# Antibody swaps against a NifU C-terminal domain protein

The target is an Actinomycetota NIF system FeS cluster assembly NifU C-terminal domain-containing protein.

Target sequence: MRTQVEETIEVIRPALQADGGDIILREVDETTGIVSVTLTGACGTCPASDQTLKAGIERIMRDRIDGITEVIAV

Starting antibody Fv, numbered sequentially along each chain: VH: QVQLVQSGAEVKKPGSSVKVSCKASGGDFDLDVFSWVRQAPGQGLEWMGGINLFLLTTNYAQKFQGRVTITADESTSTAYMELSSLRSEDTAVYYCARLVGNSTDGTSTIVWGQGTMVTVSS VL: QSVLTQPPSVSGAPGQRVTISCTGGNSNIGAGPGVHWYQQLPGAAPKLLIYGNNKRPSGVPDRFSGSQSGTSASLAITGLQADDEADYYCQSDLHRLAIWFFGGGTQLTVL

This is the structural model for those sequences.
Amino acid sequence: MRTQVEETIEVIRPALQADGGDIILREVDETTGIVSVTLTGACGTCPASDQTLKAGIERIMRDRIDGITEVIAV
Amino acid sequence: QVQLVQSGAEVKKPGSSVKVSCKASGGDFDLDVFSWVRQAPGQGLEWMGGINLFLLTTNYAQKFQGRVTITADESTSTAYMELSSLRSEDTAVYYCARLVGNSTDGTSTIVWGQGTMVTVSS
Amino acid sequence: QSVLTQPPSVSGAPGQRVTISCTGGNSNIGAGPGVHWYQQLPGAAPKLLIYGNNKRPSGVPDRFSGSQSGTSASLAITGLQADDEADYYCQSDLHRLAIWFFGGGTQLTVL
């Protein structure tokens, strides 16, 4: 699970960096399927919330990795 | 290699609709931004709308709000733009474009389709 | 009206340097990750010339350069050639919203 999460983060990273952001993997709980990440950087006047960004990351991870249940921002 | 291939030219009557397809190859379709731009003869580039497939956000230029619909089909890696209630002023070349993130320098590059000529005449 | 402001035309002699300005605001150029530039030769589709303020796609000569300061951007062309006679457009974007902003275009004449 962790290796798949790391690979998926590298696929997602360019989309975050396009807005001056980035993502840091903090923890993968393989028992619960919860992934903890830190989202860095700022989009100056970007109206998309951290919740919208988290939801997009979570959808991609759940689509690509069996057993993922939630992505949380820490 | 990221590529965009658009559907062929169309001739339409006023009051009808047109739906232009944009087939993407390469990259990760579900992570990209697709934008639709048109250029009428002798005119500048005009943004119509776009869709961010990673965040599932869609926005339209106010001029086209209510007449344009932008969608995507991940199973075929194809983006679509539909423009309704066509007028002669809608005669233009219609382009799709794709923003692709570049992890090497942290910026986006842009790939354009070849364009689709839509002629609206009676 | 275009959202980004460009001069309608500029001109220069062969070998000279010209610049094309692109003026926006805090809600477009000031909010986005960079400004992109396009060259459109007569009768052709637009071609990406500069992306992310100052990066050149493969095949674009280094006499084309770009910069951004605050809410404005500039395209510079040095060693001006007859083949540079074209329309030039600036563009900015808000990536998360999939919103693009275009300049009205600048006609470059080589005299």

Every structure and binding outcome here is computed, not measured.

## Light R96Y

We begin in CDR-L3, where light Arg96 forms a salt bridge with target Asp19 and touches Cys46 and Ala48. With tyrosine, the predicted effect is positive, and this mutant becomes the incumbent, our best design so far.

Light Tyr96 lies against target Leu16, Asp19, Ala48 and Leu53, hydrogen-bonding to Leu16's backbone and, through its own backbone, to Asp19. A ring with a polar tip apparently suits this partly greasy site better than a charge.

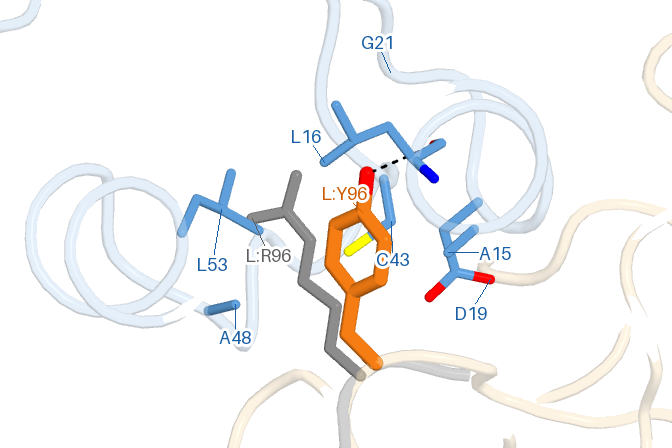
Light R96Y, old side chain gray and new orange, with target Leu16, Asp19, Ala48 and Leu53 in blue. Only one of the repeated predictions is pictured each time, with dashes for its possible hydrogen bonds; only those that persist from model to model count as bonds in the text.

## Heavy F54Y

Heavy Phe54, in CDR-H2, nestles among target Ile12, Ala15, Leu16, Gly56, Ile57 and Ile60. Adding a hydroxyl has a strongly negative predicted effect. No reliable complex emerges, perhaps because this hydrophobic pocket offers the hydroxyl neither room nor a partner.

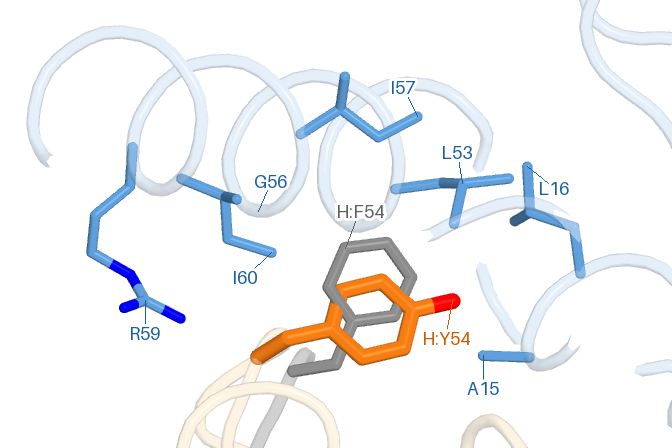
Heavy F54Y with target Leu16, Ile57 and Ile60.

## Heavy D28V and G106V

Heavy Asp28, in CDR-H1, pairs with target Arg64, while heavy Gly106, in CDR-H3, grazes target Gln17. The predicted effect is strongly negative, so the incumbent stays. The salt bridge disappears, neither valine makes much contact, and several light-chain contacts go. Lost charge pairing or a strained loop could be responsible.

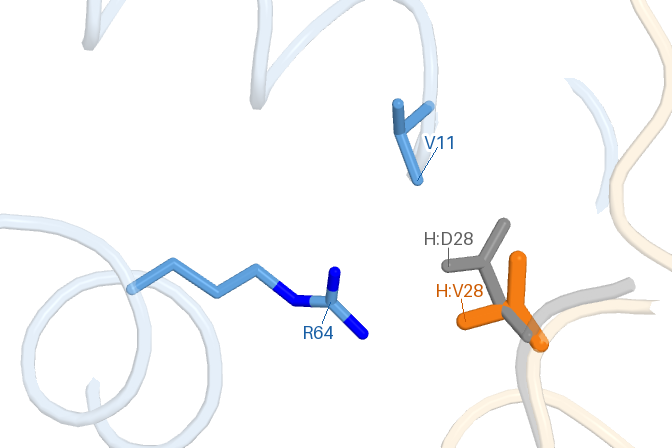
Heavy D28V with target Val11 and Arg64.

## Heavy L99T and G101Y

In CDR-H3, heavy Leu99 has no stable target contact, and Gly101 just brushes target Pro14. The predicted effect is roughly neutral, and neither swap is kept. The tyrosine covers target Pro14, Ala15 and Ala18, but heavy Leu31 loses target Ile12, possibly offsetting the gain.

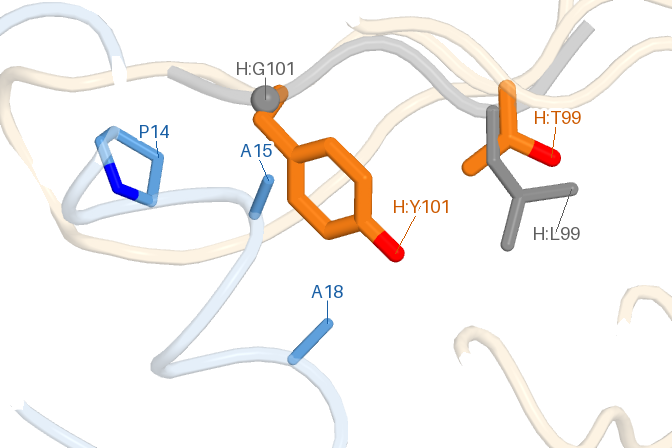
Heavy G101Y and L99T with target Pro14, Ala15 and Ala18.

## Light P33D

Light Pro33, in CDR-L1, rests against target Ala18 and Asp19. For aspartate, the predicted effect is negative. It sits near target Asp19, and repulsion plausibly explains why light His95 and Tyr96 each lose a hydrogen bond nearby.

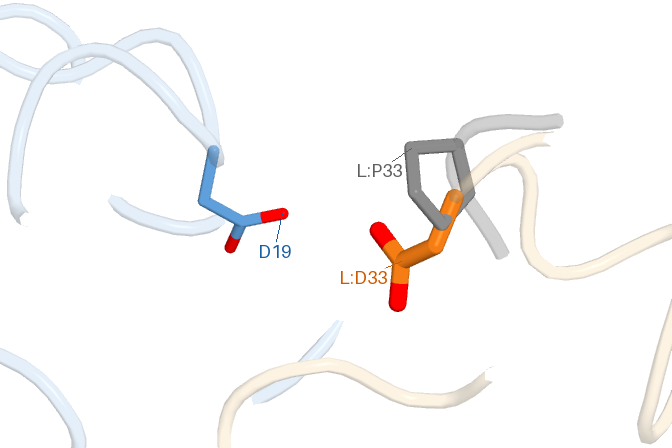
Light P33D near target Asp19, with the old binder overlaid on the new pose.

## Heavy L31F, light P33M and light H95R

Heavy Leu31 touches target Val11, Ile12 and Ile60. Light Pro33 meets target Ala18 and Asp19, as does light His95. Together, these swaps have a strongly negative predicted effect. The antibody has no dependable placement; larger side chains may crowd the interface, but we cannot single one out.

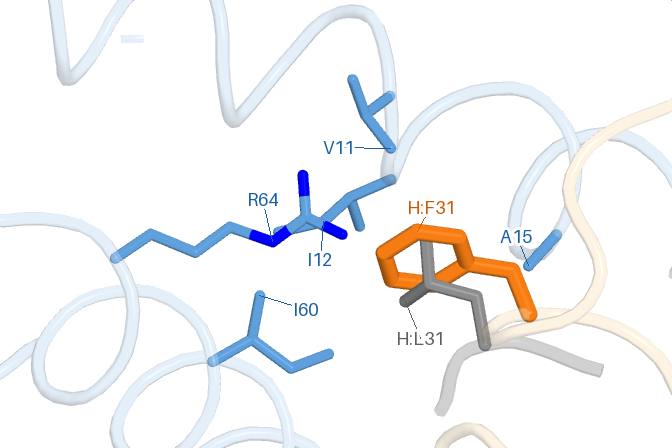
Heavy L31F with target Val11, Ile12 and Ile60.

## Light L94K, Y96I and L97V

Light Leu94 skims target Asp19, light Tyr96 fills the site beside target Leu16, and light Leu97 touches target Pro47. This mutant's predicted effect is negative. The isoleucine loses target Leu16 and Ala48, the valine loses Pro47, and the lysine adds little. Shorter side chains at 96 and 97 probably lack the reach.

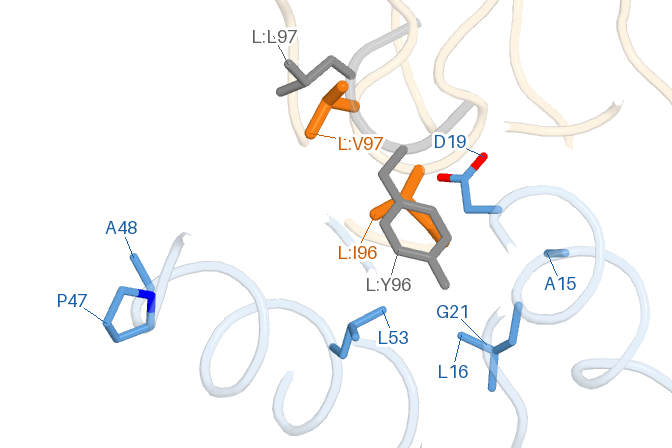
Light Y96I and L97V with target Leu16, Asp19, Pro47 and Leu53.

## Heavy L31F, L55G and G106A

Heavy Leu31 lies against target Val11, Ile12 and Ile60, heavy Leu55 against target Thr52 and Leu53, and heavy Gly106 faintly meets target Gln17. The predicted effect is sharply negative, with no trustworthy complex. L31F now appears in two such mutants, which is suggestive, though removing Leu55's side chain could also be costly.

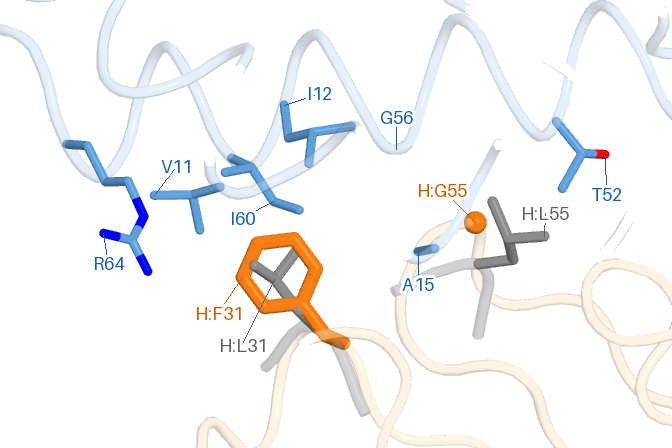
Heavy L31F and L55G with target Val11, Thr52 and Ile60.

## Light L94N and Y96R

Light Leu94 has only a glancing contact with target Asp19, while light Tyr96 bonds to target Leu16 and Asp19. Here the predicted effect is negative. The arginine regains its salt bridge and hydrogen-bonds to target Ser49, but the antibody shifts and other light-chain contacts vanish. Again, charge seems a poor substitute for the ring.

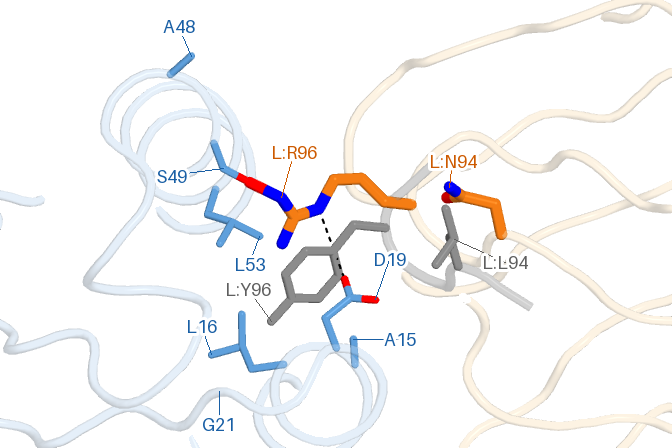
Light Y96R and L94N with target Leu16, Asp19 and Ser49.

## Heavy G101A

Heavy Gly101 hardly reaches target Pro14. A negative predicted effect follows from adding a methyl group. Alanine touches Pro14, but light Tyr96 loses its packing against target Leu16. The contacts don't explain that distant change.

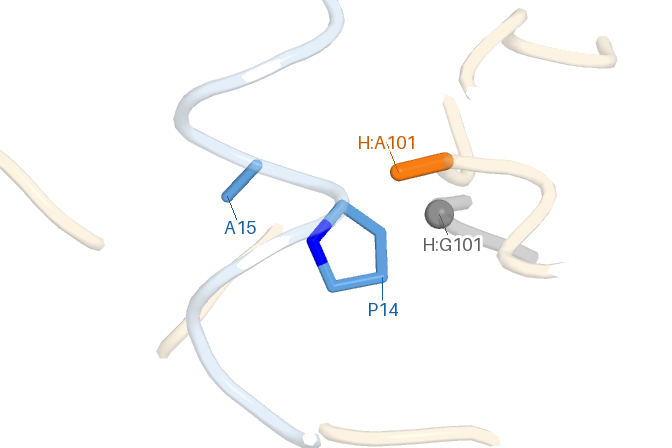
Heavy G101A with target Pro14 and Ala15.

## Heavy L99T and S103R

Heavy Leu99 makes no lasting contact, and Ser103, also in CDR-H3, grazes target Glu10 and Pro14. The predicted effect is positive, giving us a new incumbent. The arginine reaches target Val11, perhaps using its long hydrocarbon stem, while the threonine makes no stable contact. Neither swap can take sole credit.

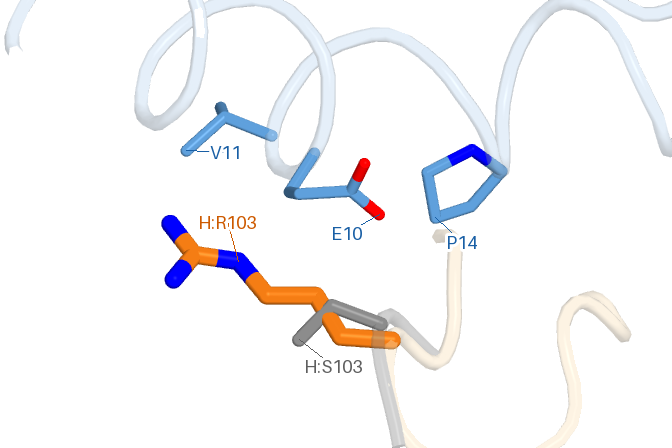
Heavy S103R with target Glu10, Val11 and Pro14.

## Heavy G101Y, T107S and T109V

Heavy Gly101 still only brushes target Pro14, and heavy Thr107 and Thr109 have no consistent contacts. The predicted effect comes out positive, and all three swaps join the incumbent.

The tyrosine covers target Pro14, Ala15 and Ala18, a helix surface whose small side chains could accommodate a flat ring. Since G101Y appeared earlier in a neutral mutant, its value may depend on the surrounding loop.

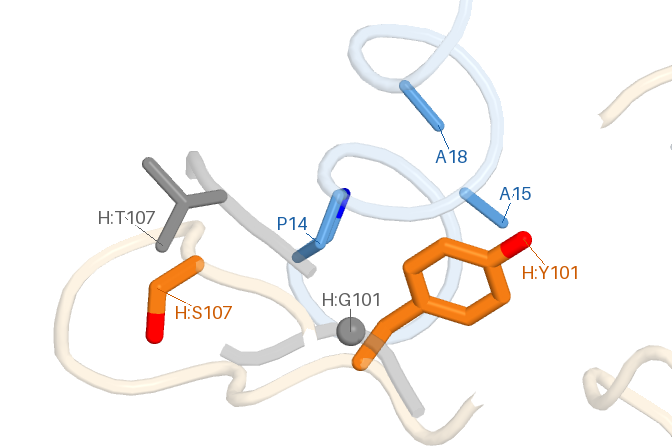
Heavy G101Y and T107S with target Pro14, Ala15 and Ala18.

## Light Y96L

Light Tyr96 now hydrogen-bonds to the backbones of target Leu16 and Gly21 and touches Asp19, Cys46, Ala48 and Leu53. Leucine's predicted effect is strongly negative. It stays near target Leu16 and Asp19 but loses those two bonds and the contacts with Cys46, Ala48 and Leu53. Hydrophobicity alone appears insufficient.

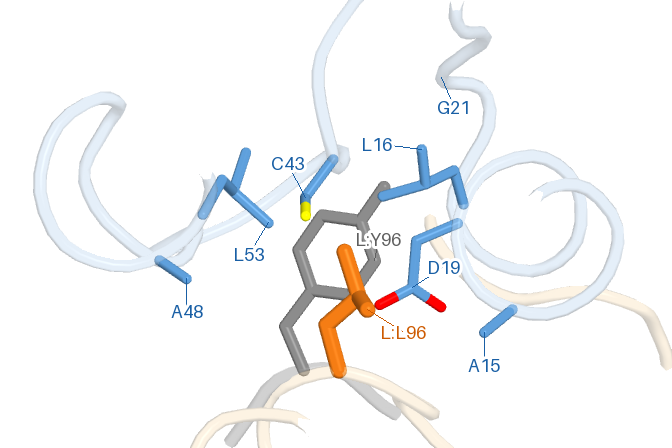
Light Y96L with target Leu16, Asp19, Gly21, Ala48 and Leu53.

## Heavy Y101F

Heavy Tyr101 covers target Pro14, Ala15 and Ala18. Without its hydroxyl, the predicted effect is negative. Phenylalanine touches the same residues, although light His95 trades packing against target Asp19 for Ala15. The hydroxyl seems to matter, but the contacts don't show why.

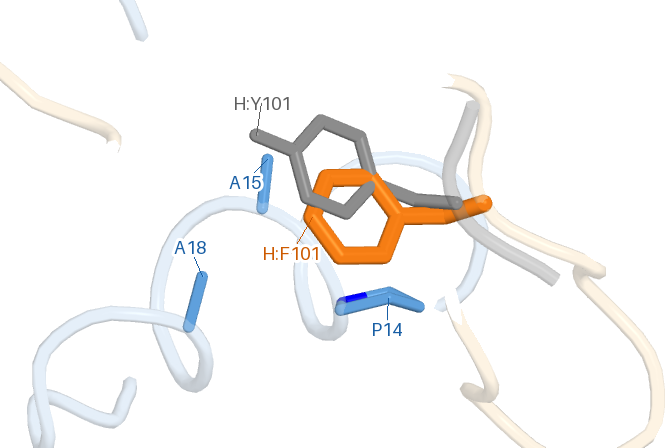
Heavy Y101F with target Pro14, Ala15 and Ala18.

## Heavy R103Q

Heavy Arg103 leans on target Val11. With glutamine, the predicted effect is essentially neutral, and we keep the incumbent. Glutamine touches target Pro14 instead, suggesting that positive charge is dispensable here.

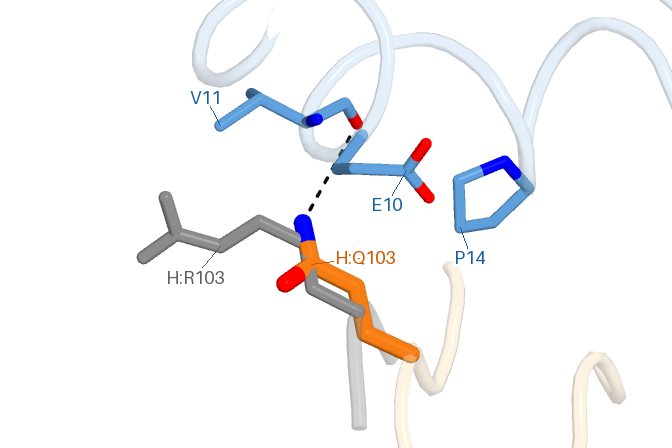
Heavy R103Q with target Glu10, Val11 and Pro14.

## Heavy F54L, heavy L55V and light N26K

Heavy Phe54 fills its hydrophobic pocket, heavy Leu55 touches target Thr52 and Leu53, and light Asn26, in CDR-L1, has no stable contact. We get a strongly negative predicted effect. The valine keeps its partners and the lysine finds none, but the new leucine loses target Ala15, Leu16, Ile57 and Ile60. An underfilled pocket is the likeliest cause, though it isn't tested alone.

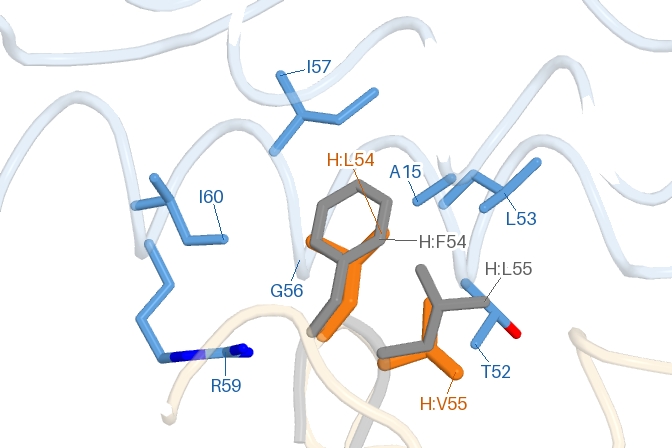
Heavy F54L and L55V with target Ala15, Thr52, Leu53, Ile57 and Ile60.

## What this target wants

The best design carries light R96Y and heavy L99T, G101Y, S103R, T107S and T109V. Its modelled interface is confident, and the combined predicted effect against the start is strongly positive.

Final sequence: VH: QVQLVQSGAEVKKPGSSVKVSCKASGGDFDLDVFSWVRQAPGQGLEWMGGINLFLLTTNYAQKFQGRVTITADESTSTAYMELSSLRSEDTAVYYCARTVYNRTDGSSVIVWGQGTMVTVSS VL: QSVLTQPPSVSGAPGQRVTISCTGGNSNIGAGPGVHWYQQLPGAAPKLLIYGNNKRPSGVPDRFSGSQSGTSASLAITGLQADDEADYYCQSDLHYLAIWFFGGGTQLTVL

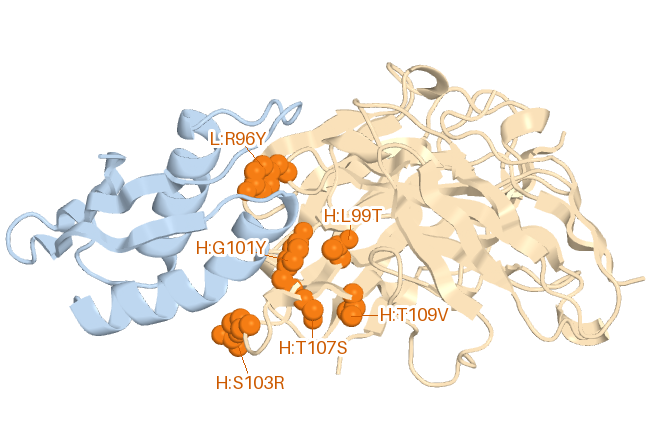
The final complex, target pale blue and binder pale orange, with side chains changed from the start as orange spheres.

The predictions favor three aromatic anchors: phenylalanine at heavy 54 in the pocket between target helices, tyrosine at light 96 reaching the target backbone near Leu16, and, in the final loop context, tyrosine at heavy 101 over target Pro14 to Ala18.

Around these, they favor keeping leucines at heavy 31, heavy 55 and light 97, and aspartate at heavy 28 facing target Arg64, though those positions change only in combinations. Heavy 103 accepts arginine or glutamine.

They disfavor negative charge beside target Asp19, aliphatic residues or arginine at light 96, and treating similar rings as interchangeable: the hydroxyl is unwelcome at heavy 54 but preferred at heavy 101.